Researcher: The target is an MpsC domain-containing protein of a Na+-translocating membrane potential-generating system, from a Spirochaetaceae bacterium: MKNEVKKIAKIVDELLTYFLHHYNGASHVSVIPGSKGYTITMKFTGVSMTTTEFEKLKDRLVVRRQPELEDYYWQLAGEVEGSNEMGLVGMMCDSIEIERSGETIQLTLLRNG

The starting design is an 86-residue minibinder: GRRRRRRARSTLELILLLARRARRRLNRLPDPNSPTVRSLKRQLKDIEEPIKAFLNDDDDDDDDDARDLIQRALQLIKEVVEVLRQ

The two are predicted to dock like this:
């Protein structure tokens, strides 16, 4: 599909910007191509958030993919700081897993093009 | 049908986020008060209000109203994208 690499880059950009803006830990990003699309894995350390804050982030992020909106969003992504708009990132993905262990957040996002 | 209505509500929730993102992007332009940019920001703000009203009203089941709001909002967002590309 057109612009798939750019869409993957925008997803990474939004998530990386969010965590780097709010926390001071390390960030690890892996983008693994597959037969149908990409698997994005991300790990952020030094994420000092409460369980309530984590659950709110998860509720915003874990939403159903909406392909009809993707072309509008990826062109608006980036350039601005701080956002409660994780649903826009989430609606770009076929599946989203997010786990917290201590001050470490791990995300696995699947996009099947 | 009821599935189409629920899908329209989900789409409108995301469109509200898109409209807010678009306004923030416009505010970051070098001349955020030019007539074109001011008009787009006003139109985005104006479309957000009926979207919020639709989402808060459990009895509003008119598919034509939701479809109209979606079409109007997406056209406006497309215009914003075109301005941002300049």

What does the site look like?

Modeller: The target offers a largely nonpolar helical patch of Leu69, Tyr72, Tyr73, Leu76, Gly87, Leu88 and Met91, flanked by loops carrying Arg64, Gln66 and Glu85. The binder covers it with helices 1 and 3. Every structure and outcome here is a model's prediction, a reasonable guess at best, and not a measurement.

Researcher: Each step edits the incumbent, the best binder so far. What comes of leucine 18 to aspartate with leucine 74 to glutamine?

Modeller: The calculation strongly disfavors the pair and finds no reliable pose. In the incumbent, Leu18 rests on target Tyr72, Tyr73 and Leu88, and Leu74 on target Leu69 and Tyr72. Polar groups probably suit this greasy surface poorly, though the two effects cannot be separated.

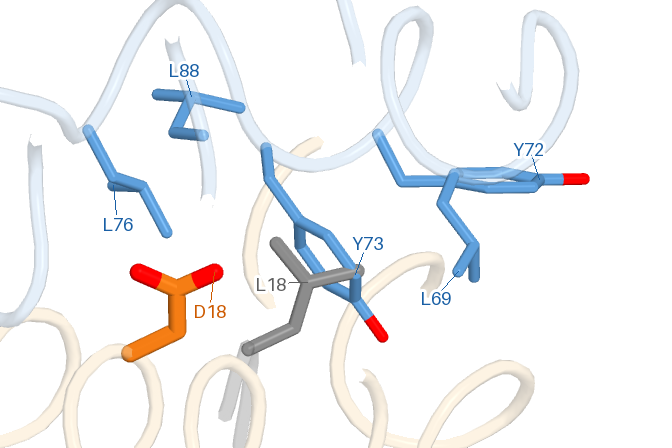
Leucine 18 to aspartate near target Tyr72, Tyr73 and Leu88, with the old side chain gray, the new one orange and target residues blue. The close-ups each come from a single predicted structure, whose polar contacts are dashed; the discussion ignores those that don't recur across predictions.

Researcher: What about arginine 7 to glutamate, in helix 1?

Modeller: It scores level with the incumbent, which stays. Arg7 only grazes target Arg64, and glutamate finds no lasting partner, so the opposite charge brings no evident benefit.

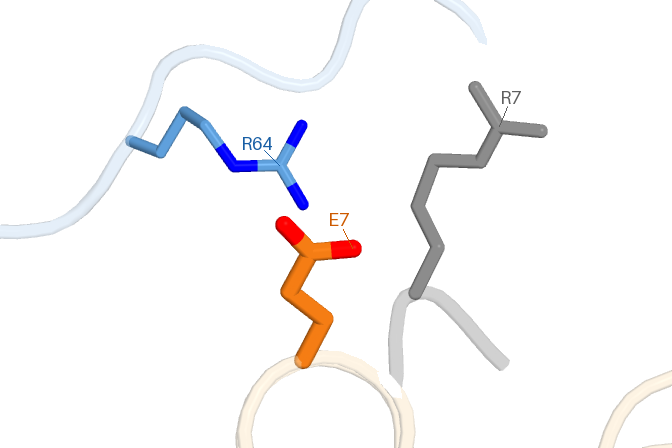
Arginine 7 to glutamate beside target Arg64.

Researcher: And leucine 14 to phenylalanine with arginine 24 to lysine?

Modeller: Predicted affinity decreases. Phe14 keeps leucine's contacts with target Leu69, Gly87 and Met91 but loses Gln66. Lys24 gives up a salt bridge to target Glu85 and lies against Val80. Either edit could be responsible.

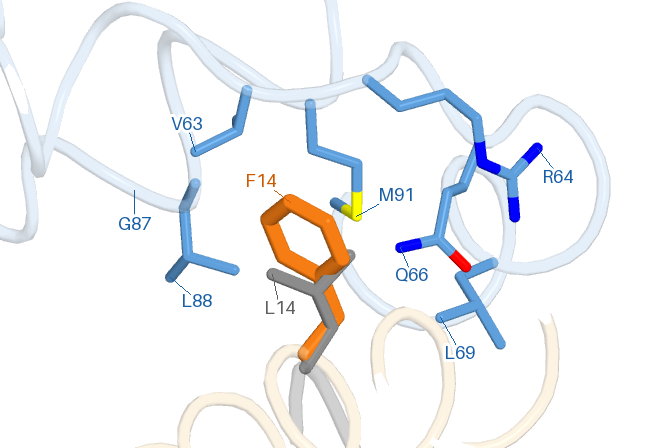
Leucine 14 to phenylalanine among target Gln66, Leu69, Gly87 and Met91.

Researcher: How does alanine 22 to phenylalanine fare with lysine 78 to isoleucine?

Modeller: The modelled interaction gets much weaker, and the binder's placement becomes uncertain. Ala22 sits against target Leu76, where a ring may not fit, while Lys78 only brushes target Tyr72. Crowding is plausible but not isolated.

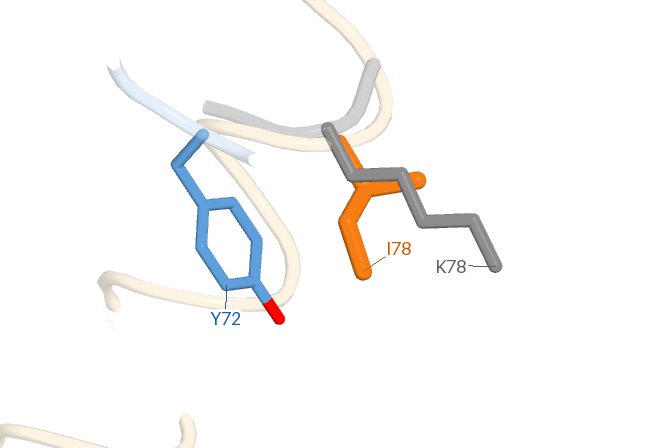
Lysine 78 to isoleucine near target Tyr72, with the variant laid onto the earlier pose.

Researcher: In helix 3, what of leucine 74 to alanine with isoleucine 77 to glutamine?

Modeller: They score far below the incumbent, with no dependable pose. Both original side chains lean on target Tyr72, and Leu74 also reaches Leu69. Shrinking one and making the other polar presumably strips away that nonpolar cover.

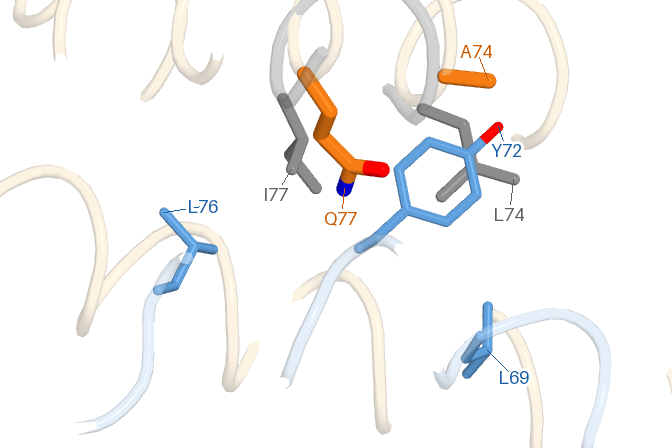
Leucine 74 to alanine and isoleucine 77 to glutamine by target Leu69 and Tyr72, with the variant laid onto the earlier pose.

Researcher: And isoleucine 15 to lysine with leucine 17 to arginine?

Modeller: These are predicted to destabilize the complex greatly, leaving no trustworthy pose. Ile15 lightly meets target Leu69, and Leu17 lies on target Leu88. Two charges beside these leucines may be costly to shield from water.

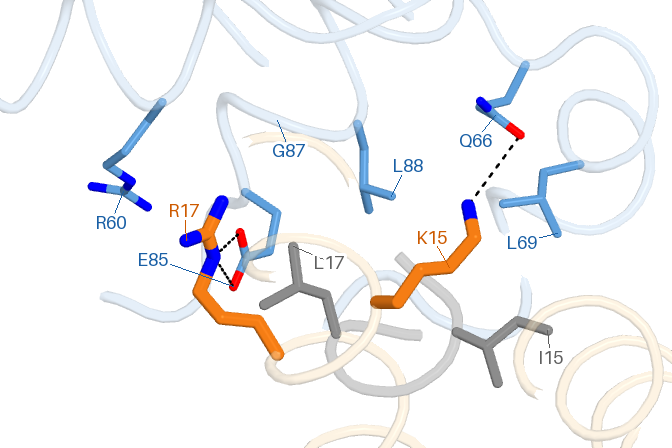
Isoleucine 15 to lysine and leucine 17 to arginine near target Leu69, Glu85 and Leu88.

Researcher: What does arginine 7 to tryptophan do?

Modeller: It is disfavored by the calculation. The ring merely skims target Gln66, while binder Ser10 loses its hydrogen bond to that residue and binder Thr11 leaves target Leu69. Glutamate loses those contacts too without a penalty, so they do not explain the result.

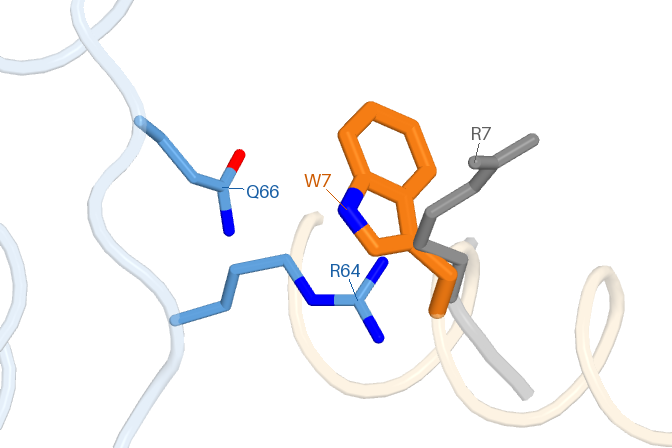
Arginine 7 to tryptophan near target Arg64 and Gln66, with the old binder laid onto the new pose.

Researcher: And serine 10 to glutamine?

Modeller: Predicted affinity falls. Serine's hydrogen bond to target Gln66 gives way to contact with Val63 and a bond to the Arg64 backbone, and binder Thr11 comes off target Leu69. The longer side chain may sit less comfortably against this loop.

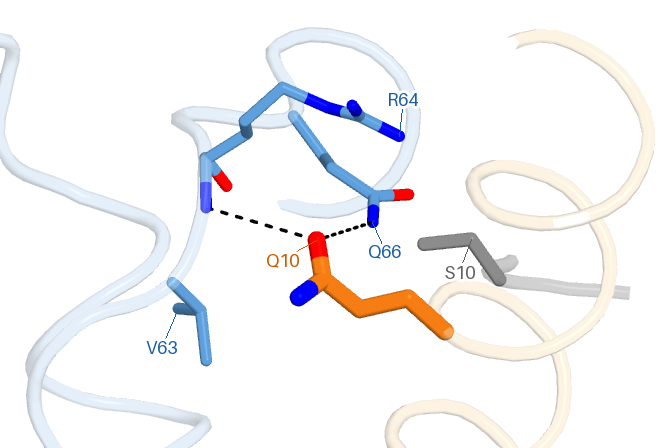
Serine 10 to glutamine by target Val63, Arg64 and Gln66.

Researcher: What about serine 10 to threonine?

Modeller: The modelled interaction is essentially unchanged, and serine stays. Threonine hardly reaches target Gln66, so that hydrogen bond seems dispensable. Small size may matter more here.

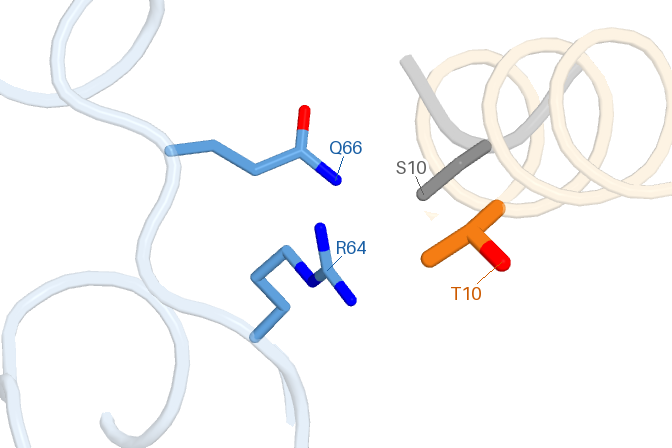
Serine 10 to threonine by target Arg64 and Gln66.

Researcher: Further along helix 1, what of arginine 21 to asparagine?

Modeller: It scores below the incumbent. Arg21 forms salt bridges with target Glu14 and Glu85, bonds to the Leu76 backbone and lies against Leu76 and Val80. Asparagine makes only glancing contacts and the binder shifts, perhaps because a short polar group leaves this space unfilled.

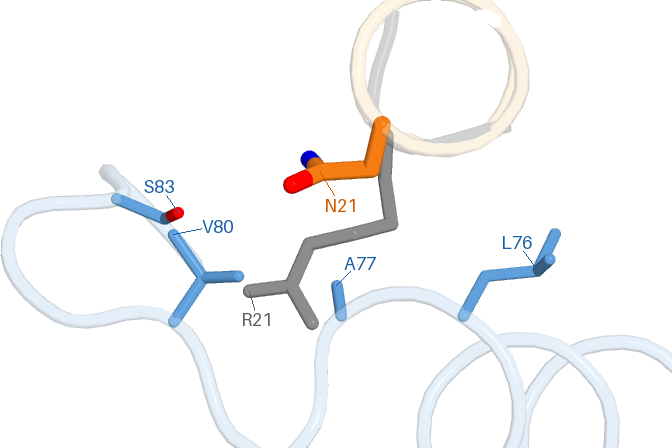
Arginine 21 to asparagine near target Leu76, Ala77 and Val80, with the old binder laid onto the new pose.

Researcher: And arginine 21 to glutamate with arginine 25 to glutamate?

Modeller: Predicted affinity holds about steady, so the incumbent remains. Glu21 settles against target Tyr73 and Ala77 and hydrogen-bonds to Ser83. Glu25 loses arginine's bond to the target Leu76 backbone, while binder Arg24 picks up target Ser83. Positive charge at 21 and 25 appears replaceable.

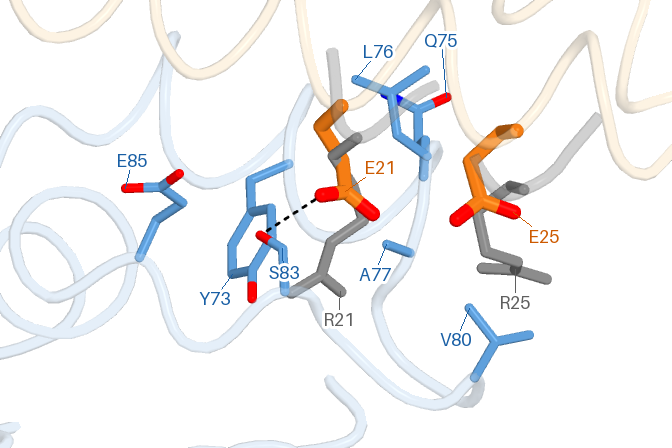
Arginines 21 and 25 to glutamate near target Tyr73, Leu76, Ala77 and Ser83.

Researcher: How about leucine 17 to lysine with arginine 28 to glutamine?

Modeller: The pair is heavily disfavored by the calculation, and no convincing pose emerges. Arg28 scarcely contacts target Glu79 and Val80, so suspicion falls on replacing the leucine over target Leu88. Both charged replacements at 17 come with a second edit, however.

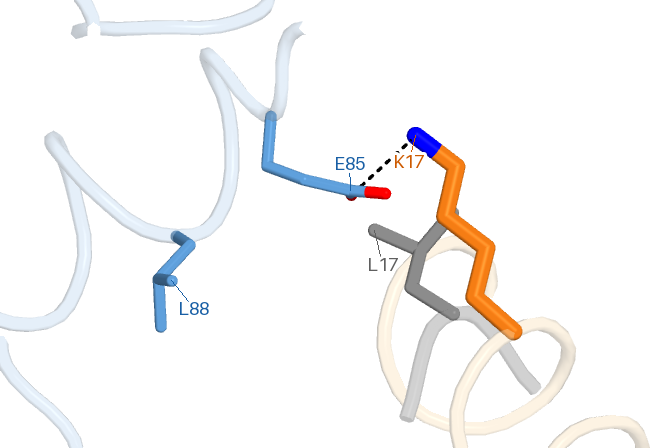
Leucine 17 to lysine near target Glu85 and Leu88.

Researcher: And arginine 7 to threonine with leucine 14 to phenylalanine?

Modeller: The modelled interaction gets weaker. Thr7 just skirts the target loop around Arg64. Phe14 keeps target Leu69 and Met91 but trades Gln66 and Gly87 for Tyr73 and Leu88. Phenylalanine now features in two declines, which is suggestive without isolating it.

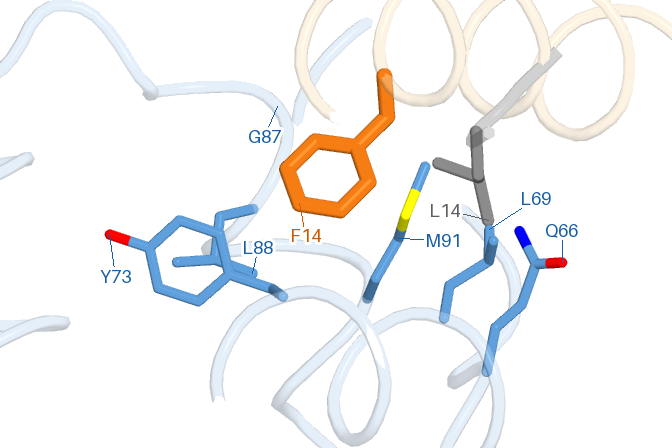
Leucine 14 to phenylalanine among target Leu69, Tyr73, Leu88 and Met91.

Researcher: What follows from leucine 18 to aspartate with arginine 24 to tyrosine?

Modeller: Predicted affinity drops sharply, and the pose is unresolved. Tyrosine cannot keep Arg24's salt bridge to target Glu85, and aspartate again puts a charge where leucine meets the target's tyrosines. Burying that charge is the likelier problem.

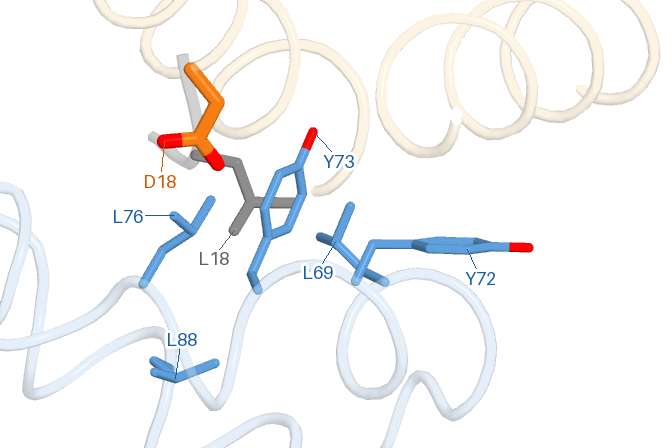
Leucine 18 to aspartate near target Tyr72, Tyr73, Leu76 and Leu88.

Researcher: And leucine 18 to isoleucine with arginine 21 to glutamate?

Modeller: That scores far below the incumbent, without a credible pose. Glu21 is tolerated alongside Glu25, which points toward Ile18, although the combination may matter. Isoleucine branches nearer the backbone and may fit target Tyr72, Tyr73 and Leu88 less well.

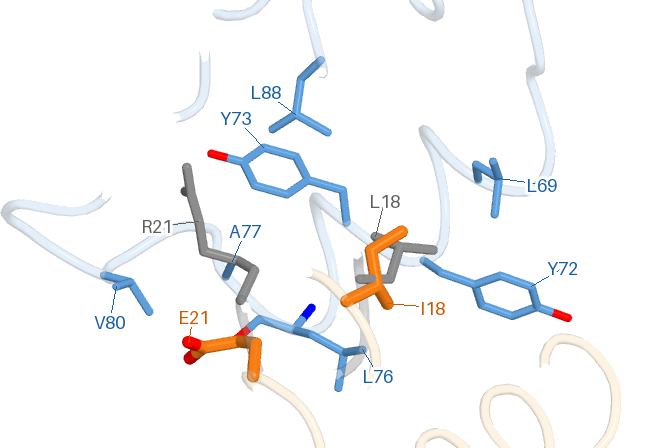
Leucine 18 to isoleucine and arginine 21 to glutamate near target Tyr72, Tyr73, Leu76 and Leu88.

Researcher: What about arginine 21 to leucine?

Modeller: It is predicted to stabilize the complex and becomes the incumbent. The salt bridges go, but Leu21 nestles against target Tyr73 and Leu76. Binder Leu17 also gains target Gly87, and binder Lys78 settles on target Tyr72. Extending the nonpolar contact seems worth more than the exposed charge pairs.

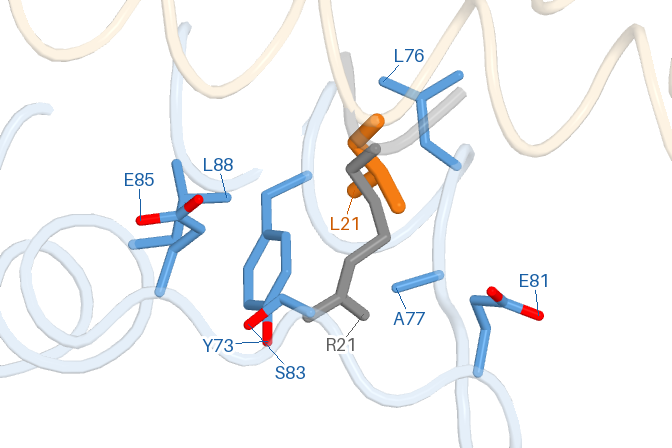
Arginine 21 to leucine among target Tyr73, Leu76 and Leu88.

Researcher: With Leu21 in place, how do leucine 14 to isoleucine and lysine 78 to alanine fare?

Modeller: Predicted affinity increases, and both are carried forward. Ile14 touches the same target residues as leucine, Leu69, Gly87 and Met91, while Ala78 largely withdraws from target Tyr72. Hydrogen bonds appear from binder Thr11 and the Arg7 backbone to target Arg64, and from the binder's Ser10 backbone to target Gln66. Helix 1 may be seated better, but neither edit can claim the credit alone.

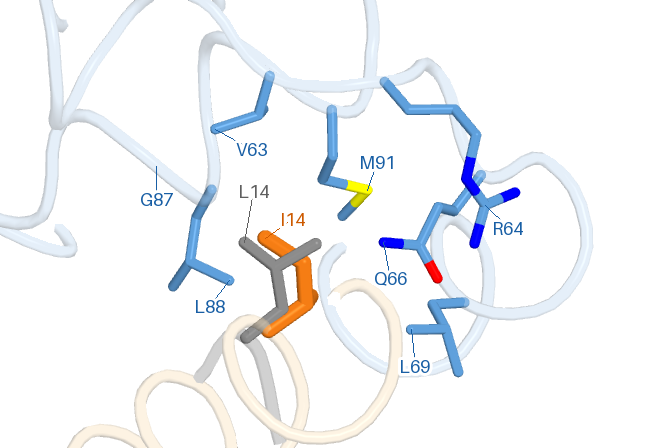
Leucine 14 to isoleucine among target Leu69, Gly87 and Met91.

Researcher: And isoleucine 14 to phenylalanine?

Modeller: The modelled interaction gets far weaker, so isoleucine stays. The ring keeps the old partners and adds target Val63 and Gln66, yet those newly gained hydrogen bonds disappear. Its bulk probably pushes the helix and loop out of register, consistent with both earlier Phe14 variants.

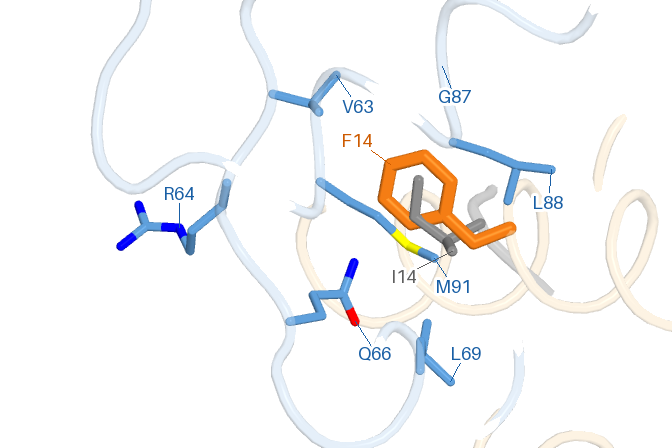
Isoleucine 14 to phenylalanine among target Val63, Gln66, Leu69, Gly87 and Met91.

Researcher: Which design comes out best overall?

Modeller: The one combining arginine 21 to leucine, leucine 14 to isoleucine and lysine 78 to alanine. It scores far above the start, with a confidently predicted interface: GRRRRRRARSTLEIILLLARLARRRLNRLPDPNSPTVRSLKRQLKDIEEPIKAFLNDDDDDDDDDARDLIQRALQLIAEVVEVLRQ

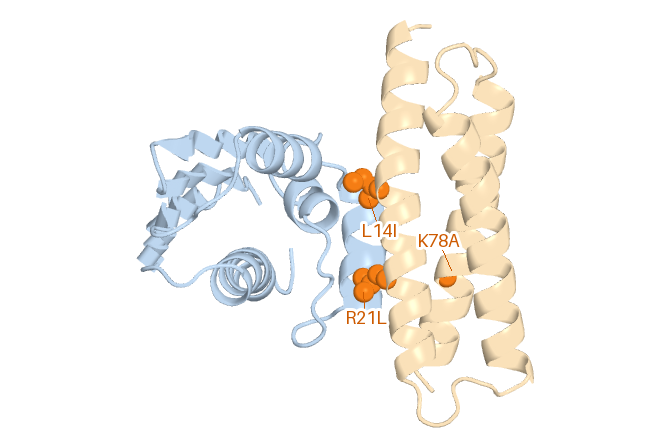
The whole final complex, with the target pale blue, the binder pale orange and the side chains that differ from the start as orange spheres.

Researcher: So what does this target want from a binder?

Modeller: The predictions favor an aliphatic face on helix 1: Ile14 over target Leu69, Gly87 and Met91, Leu17 on Leu88, and Leu18 and Leu21 against Tyr73, Leu76 and Leu88. Binder Ala22 stays small beside target Leu76. From helix 3, Leu74 and Ile77 cover target Tyr72, Val81 meets target Leu76, and alanine suffices at 78.

Polar contacts belong at the edges. A small residue at binder position 10 and Thr11 face the target's Arg64 and Gln66 loop, while binder Arg24, Arg25 and Arg28 reach the target loop from Glu81 to Ser83.

The calculations argue against phenylalanine at 14, tryptophan at 7, glutamine at 10 and asparagine at 21. On the less certain evidence of paired edits, they also discourage charges at 15, 17 and 18, isoleucine at 18, bulk at 22, and smaller or polar residues at 74 and 77.